# A minibinder interface on an Alicyclobacillaceae GAF domain

The starting design is a 64-residue minibinder that lays its second and third helices against a GAF domain-containing protein from Alicyclobacillaceae. All structures here are predictions, and every binding outcome is inferred from them, with nothing measured.

Target sequence: MAEDPVSGGEVSIPAIIAEVDRLLDESGAFLPGLCNVTSYLFHELPDLSWLGWYVTESVGGNLTLGPFQGPPTVPRIGWGKGVVGSAAFERAVQIVADVRRFPGNLRDRLGTRSEVALPVIRSGIVQGVLSVKSQQVDRFSVIEVELFSAATKRVGDRWPKQGLCSQAAPKDGSNDERKV

Starting binder: MSEEARRKLEELRRVLEREAPPERREGFFEGGEFQLGRADAEGRSLEEALQKIIDFVREAVAAN

Computed backbone of the complex, before any changes:
């Protein structure tokens, strides 16, 4: 007896997550893998206008634009602001059926009507936020939110501990004995 | 009630101004006020929202 909640013509979470894992592991480096996962997820689902990651800055908790698919958008989101900032603040998924009803929604030029934002948490620290947008009101089903949550966890498991916006170590800091 | 939460937010603002780089102050106050206002409007605990703001300040100060 096949009890397969993801087969039969609907979204197959296990199949998609297997591909996410493969893309993350195959690239040899985190950033290229994240770029490929972003492109894969954006094209796997219909009627998305934008899908991308905001990355927590190393200081202050503001978020800067990372890899994405879709038209250009705002390059920086202030801490606690909007749907994305709320996901980071709450350390929890934010599901917004209609952004026009979300107080303080950050305006974009994408015609966004619905948005899901999911925090990337590693070792208790919010490293970034996945944002998925559509021009349709209430575009995202429970199953799709579960998919995005699973994908975000796989991405988070591989997220560099120092983050993506951390200060690079000085190149000429070769005197390791003094810096250790 | 609400007055106590506002006082704590002001205290946390001054901690950030003293202990963290200036560029973080702009994002903090607007974000903190938004989240407290959202919690209130949604009937959620202001104490819980304020605790999350406190945790953020602690992390920001420790990372500095």
């Amino acid at each position: 007896m096949a009890e397969d909640p993801v087969s039969g013509g609907e979204v197959s979470i296990p199949a998609i997550i297997a591909e996410v894992d493969r893309l993350l592991d195959e690239s040899g480096a985190f950033l290229p893998g994240l770029c490929n996962v972003t492109s894969y997820l954006f094209h796997e689902l219909p009627d998305l206008s934008w899908l991308g990651w905001y990355v927590t800055e190393s200081v202050g908790g503001n978020l800067t634009l990372g890899p994405f698919q879709g038209p250009p958008t705002v390059p920086r989101i202030g801490w606690g602001k909007g749907v994305v900032g709320s996901a980071a603040f709450e350390r929890a998924v934010q599901i917004v059926a209609d952004v026009r009803r979300f107080p303080g929604n950050l305006r974009d030029r994408l015609g966004t009507r619905s948005e899901v934002a999911l925090p990337v948490i590693r070792s208790g620290i919010v490293q970034g936020v996945l944002s998925v947008k559509s021009q349709q009101v209430d575009r995202f089903s429970v199953i799709e939110v579960e998919l995005f949550s699973a994908a975000t966890k796989r991405v988070g498991d591989r997220w560099p501990k120092q983050g993506l916006c951390s200060q690079a170590a000085p190149k000429d800091g070769s005197n390791d004995e003094r810096k250790v | 009630m609400s007055e106590e939460a506002r006082r704590k937010l002001e205290e946390l603002r001054r901690v950030l101004e003293r202990e963290a780089p200036p560029e973080r102050r702009e994002g903090f106050f607007e974000g903190g006020e938004f989240q407290l206002g959202r919690a209130d409007a949604e009937g959620r605990s202001l104490e819980e929202a304020l605790q999350k703001i406190i945790d953020f300040v602690r992390e920001a100060v420790a990372a500095n």

On binder helix 2, Gln35 and Arg38 hydrogen-bond around target Ser86, while Phe34 covers the target loop from Phe102 to Gly104. On helix 3, Lys52, Ile53 and Phe56 meet an aromatic patch formed by target Trp79 and Phe89. Binder Arg44 and Lys52 form salt bridges with target Glu90.

## The polar site around Ser86 and its surroundings

Step 1 is R24P/R38K, both in helix 2. Binder Arg24 rests on target Val59, and Arg38 hydrogen-bonds to target Ser86 and Gln94 while leaning on Phe102. The modelled interface deteriorates sharply, and no reliable pose emerges. Proline may disturb the helix, and lysine cannot reproduce arginine's spread of hydrogen-bond donors, but their effects are not separated.

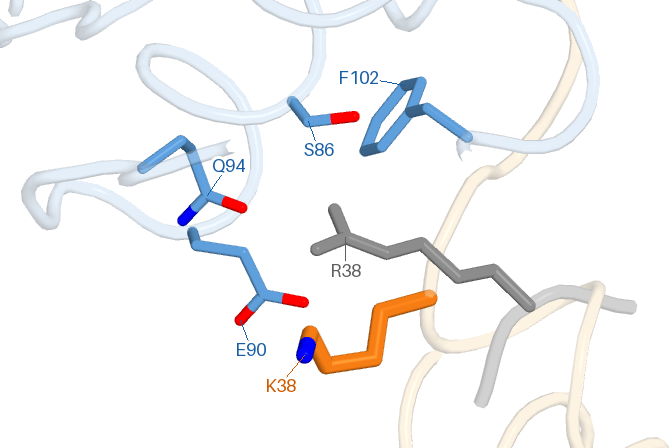
R38K is overlaid on the earlier pose, with the old side chain gray, the new one orange, and target Ser86, Glu90, Gln94 and Phe102 blue. Dashes in these pictures mark polar contacts in a single prediction; the text counts only contacts that most of the models share.

Step 2, A63Q, changes a helix 3 alanine that has no stable contact with the target. A large deterioration of the modelled interface follows. The binder's placement becomes uncertain, which the contacts do not explain.

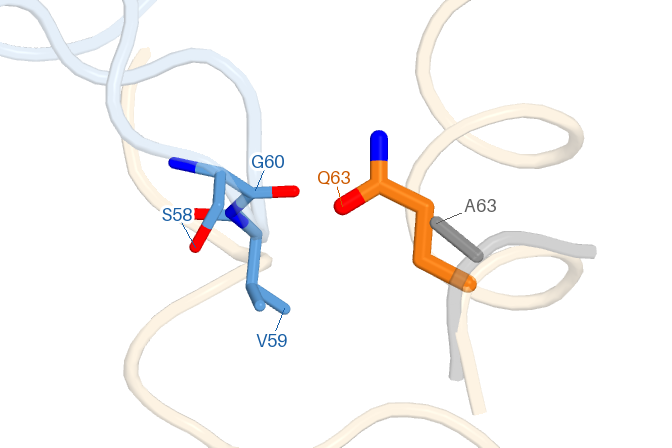
A63Q is overlaid on the earlier pose near target Ser58, Val59 and Gly60.

Step 3 makes A49E/I53S in helix 3, where Ala49 grazes target Phe89 and Ile53 sits against Trp79 and Phe89. The modelled interface deteriorates badly, leaving no dependable pose. Removing a branched hydrocarbon and adding a charge probably leaves these aromatic rings poorly covered.

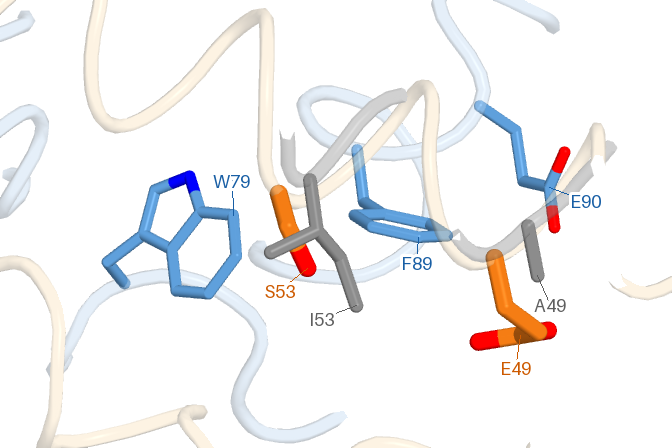
A49E/I53S is overlaid on the earlier pose beside target Trp79, Phe89 and Glu90.

Step 4 is Q35H/F56M. Binder Gln35 hydrogen-bonds to target Ser86 and the Gly80 backbone and touches Phe89; binder Phe56 lies on target Gly60 and Trp79. Here the modelled interface deteriorates steeply, and the binder cannot be placed with confidence. Histidine may lack the reach and geometry of glutamine's amide, though methionine could also contribute.

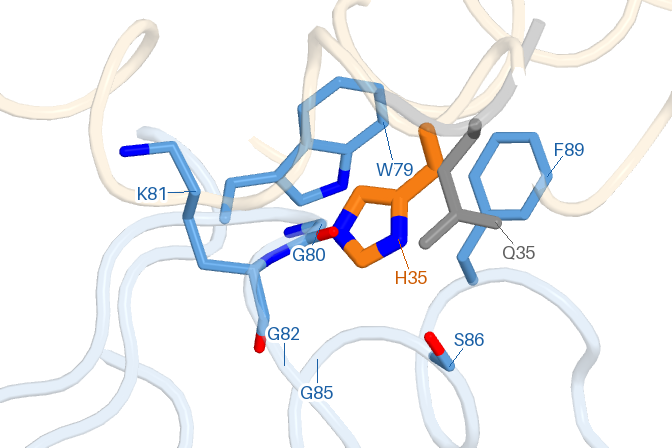
Q35H is overlaid on the earlier pose among target residues including Gly80, Ser86 and Phe89.

Step 5, E30Y, replaces a helix 2 glutamate that only brushes target Lys81. The modelled interface deteriorates, though less severely than in the preceding steps. The pose is uncertain, perhaps because neutral tyrosine gives up an attraction to that lysine.

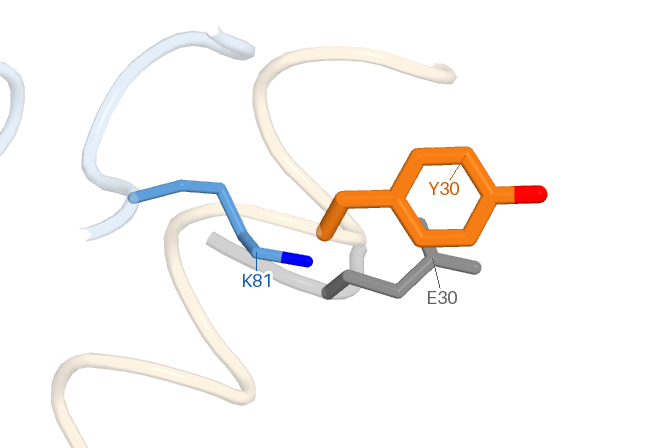
E30Y is shown beside target Lys81.

Step 6, Q35L/F56I, revisits the binder glutamine bonded to target Gly80 and Ser86 and the phenylalanine over target Gly60 and Trp79. The result is a severe deterioration of the modelled interface, with no trustworthy pose. Leucine is near glutamine in size, but its side chain cannot hydrogen-bond. That is a plausible cause, although the paired substitution prevents a clean assignment.

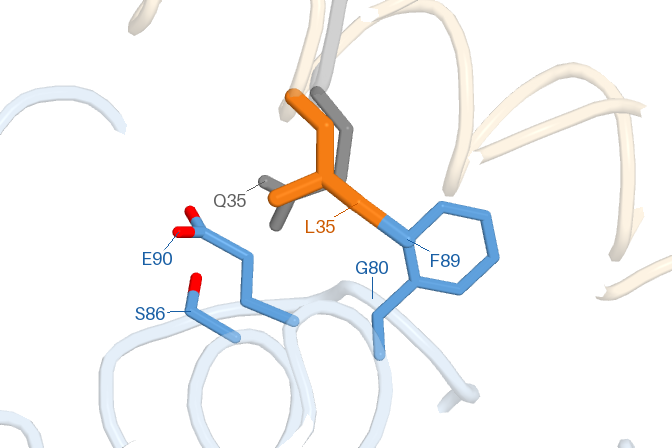
Q35L is shown with target Gly80, Ser86, Phe89 and Glu90.

In step 7, R24I/R38M replaces the binder arginine on target Val59 and the one that engages Ser86, Gln94 and Phe102. The modelled interface deteriorates greatly, and no clear pose remains. Methionine is long enough to meet a ring but lacks charge and hydrogen-bond donors, suggesting that packing alone is insufficient at position 38. Ile24 may share the blame.

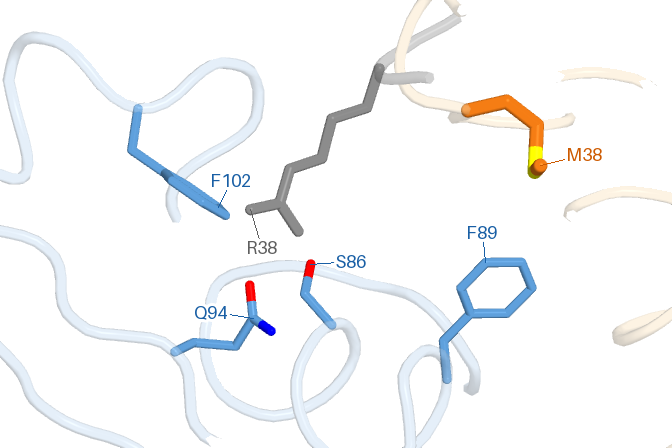
R38M is overlaid on the earlier pose with target Ser86, Phe89, Gln94 and Phe102.

Step 8, R38N/A49E, changes the arginine bridging target Ser86 and Gln94 and the alanine at the edge of target Phe89. Again the modelled interface deteriorates sharply, without a settled pose. Asparagine is probably too short to span that site, and glutamate may suit the aromatic surface poorly. The starting design remains the current lead.

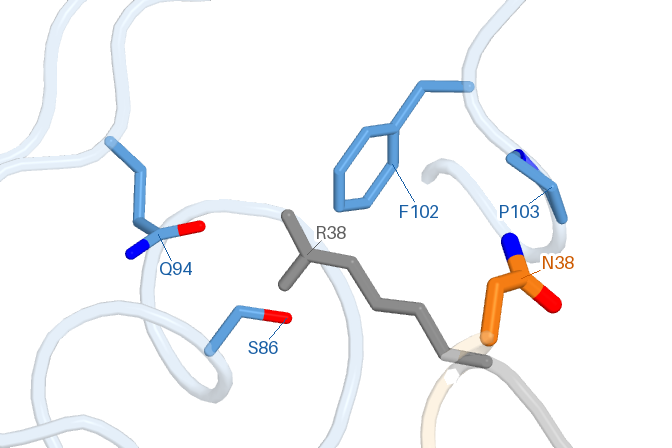
R38N is overlaid on the earlier pose with target Ser86, Gln94, Phe102 and Pro103.

## The target loop around Val59

Step 9, G27Q, adds a side chain where a helix 2 glycine skims target Trp79. The modelled interface improves, and the variant becomes the current lead. Binder Gln27 settles against target Gly61 and Asn62. Binder Arg24 moves from target Val59 to a hydrogen bond with the Gly60 backbone, while Arg44 loses its salt bridge to target Glu90. Glutamine probably helps by reaching surface that glycine cannot, and it also favors a helix more.

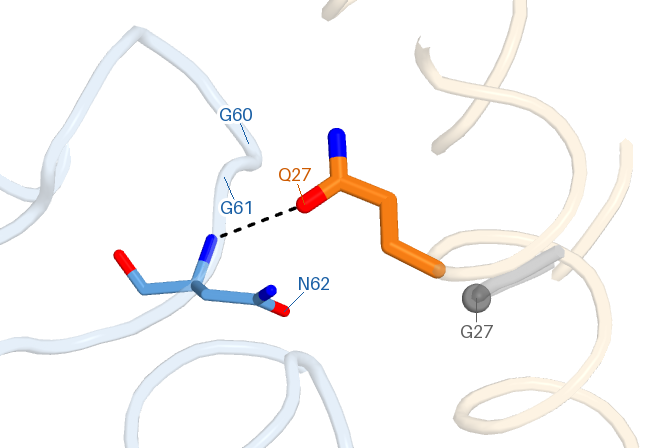
G27Q is shown near target Gly60, Gly61 and Asn62, with the old binder overlaid on the new pose.

Step 10 is P22V/N64V. Binder Pro22, in helix 2, has no lasting target contact, while the terminal Asn64 now touches target Val59 and hydrogen-bonds to its backbone. The modelled interface deteriorates heavily, so neither substitution is kept. No reliable pose is found. Valine lacks asparagine's hydrogen-bonding amide, and losing proline may alter the local backbone shape.

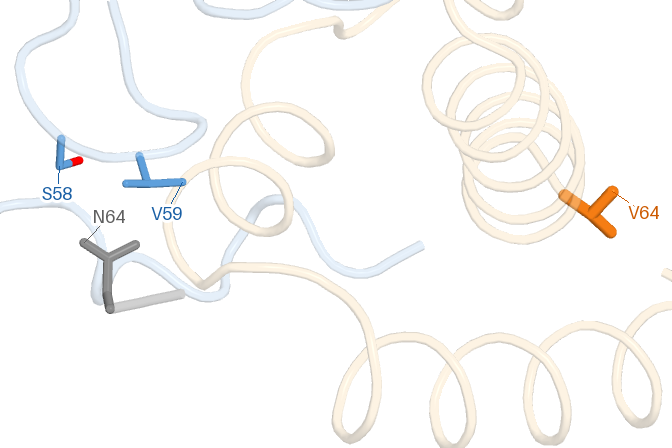
N64V is overlaid on the earlier pose beside target Ser58 and Val59.

## The target-facing side of helix 2

Step 11 makes G31M/K52M. Binder Gly31 lies just within reach of target Trp79, Gly80 and Lys81; on helix 3, Lys52 rests on target Phe89 and pairs with Glu90. This pair improves the modelled interface and is carried forward. Binder Met31 lies across target Trp79 and Phe89, and Met52 keeps the Phe89 contact without the salt bridge. Binder Arg38 now pairs with target Glu90, and Gln27 hydrogen-bonds to target Asn62 and the Gly61 backbone. Filling the space beside the rings is a likely benefit, though neither substitution is tested alone.

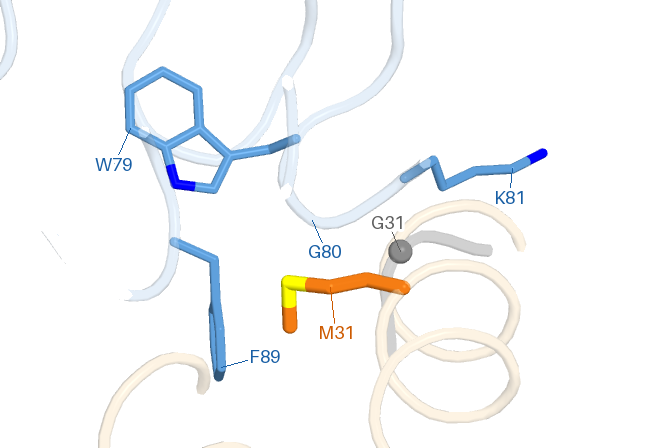
G31M is shown with target Trp79, Gly80, Lys81 and Phe89.

Step 12 is E30I/R38I. In the current lead, Glu30 forms a salt bridge with target Lys81, while Arg38 pairs with target Glu90, hydrogen-bonds to Gln94 and touches Phe102 and Pro103. The modelled interface deteriorates by a wide margin, and the pose becomes doubtful. Isoleucine can replace neither charge, which probably accounts for much of the loss.

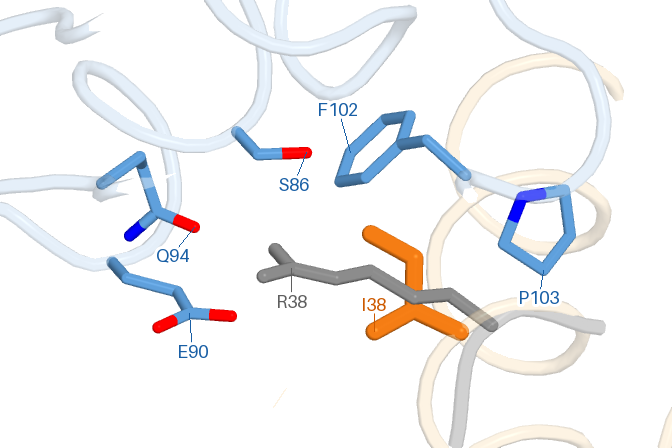
R38I is overlaid on the earlier pose with target Ser86, Glu90, Gln94, Phe102 and Pro103.

Step 13, R24K/F28V, alters an arginine now hydrogen-bonded to the target Val59 backbone and a phenylalanine in faint contact with target Gly60. Deterioration of the modelled interface is large, and the current lead stands. Neither new residue holds a steady target contact, and binder Gln27 loses its hydrogen bond to target Asn62. The shorter side chains may leave this end of helix 2 poorly anchored.

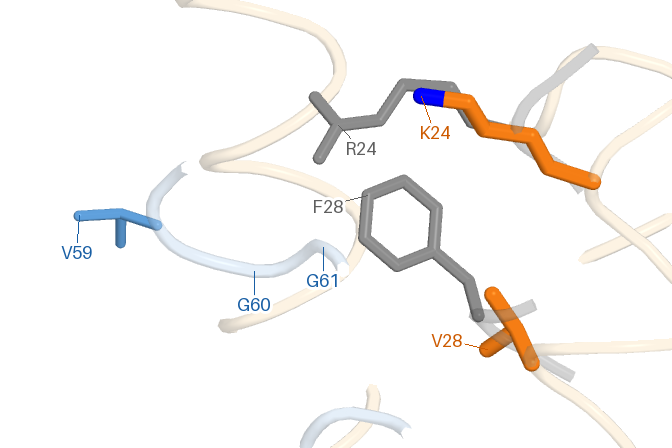
R24K/F28V is shown near target Val59, Gly60 and Gly61.

## Helix 3 and the Phe89 patch

Step 14 makes A49M/M52K/A63Q. Neither alanine has a consistent target contact in the current lead, and binder Met52 rests on target Phe89. The modelled interface improves, and all three substitutions are retained. Binder Met49 reaches target Phe89, the restored Lys52 stays on that ring, and both Lys52 and Arg44 regain salt bridges with target Glu90. Added nonpolar cover and recovered charge pairing are the likely reasons. Binder Gln63 makes no steady contact; costly alone in step 2, it is tolerated here for reasons the contacts do not reveal.

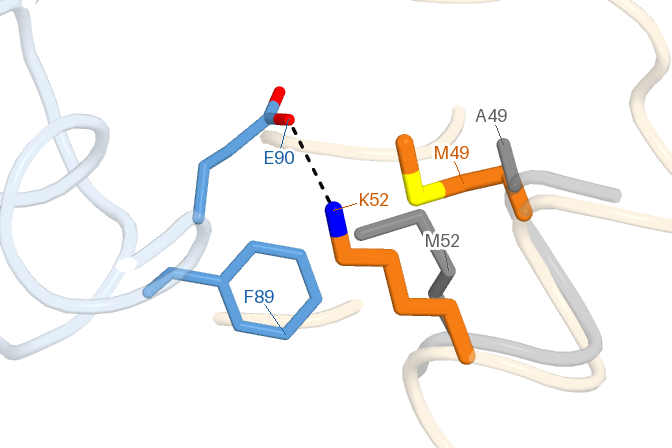
A49M/M52K is shown against target Phe89 and Glu90.

Step 15, F28L/F56V, trims two binder aromatics: Phe28 grazes target Gly60, and Phe56 spreads over target Val59, Gly60, Trp79 and Phe89. An improvement in the modelled interface makes this the current lead. Binder Leu28 sits on target Gly60, Val56 keeps only target Phe89, and binder Glu59 and Ala60 come against target Val59. The smaller side chains may together let helix 3 approach the loop more closely.

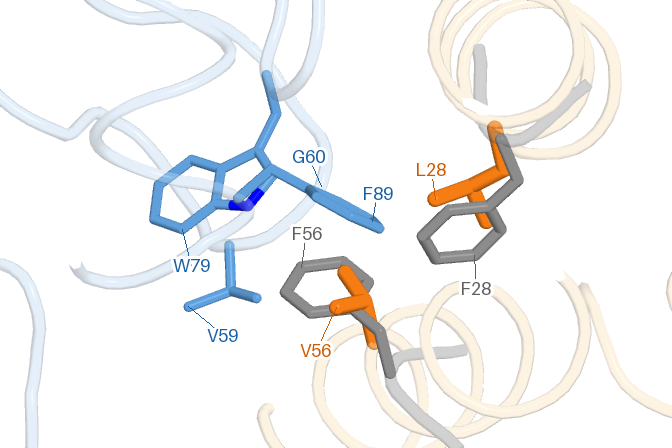
F28L/F56V is shown with target Val59, Gly60, Trp79 and Phe89.

## The whole interface

The best design overall comes from step 15 and carries G27Q/F28L/G31M/A49M/F56V/A63Q relative to the start. Its modelled interface is greatly improved and confidently predicted.

Final binder: MSEEARRKLEELRRVLEREAPPERREQLFEMGEFQLGRADAEGRSLEEMLQKIIDVVREAVAQN

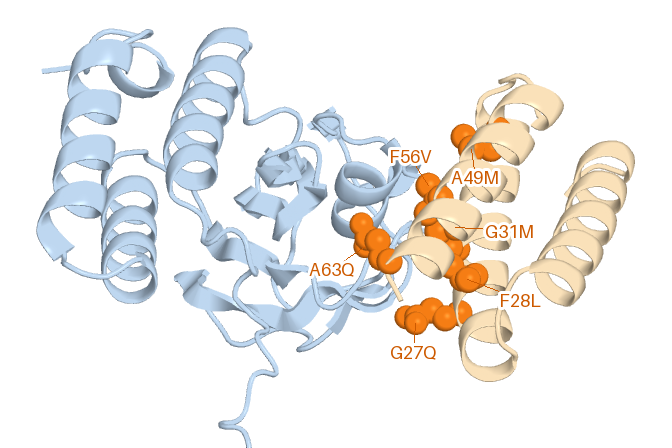
The final complex shows the target in pale blue and the binder in pale orange, with side chains that differ from the start as orange spheres.

The predictions favor nonpolar cover for target Phe89, supplied by binder Met31, Met49, Ile53 and Val56, with Met31 also reaching target Trp79. Beside this patch they favor long hydrogen-bonding side chains: binder Gln35 for target Gly80 and Ser86, and binder Arg38 for target Ser86 and Gln94. Every variant replacing either fares far worse, although each also carries another substitution.

At the edges, the predictions favor complementary charges, with binder Arg44 and Lys52 facing target Glu90 and binder Glu30 facing target Lys81. Along the target stretch from Val59 to Asn62, they favor hydrogen bonds from binder Arg24 and Gln27, together with modest aliphatic side chains at binder positions 28 and 56.

The computed outcomes argue against trading the polar groups at binder positions 24, 30, 35 and 38 for hydrophobic ones, and against placing glutamate at 49 with serine at 53 beside the aromatic patch. Substitutions at the binder's C-terminus also call for caution, even where no contact is apparent.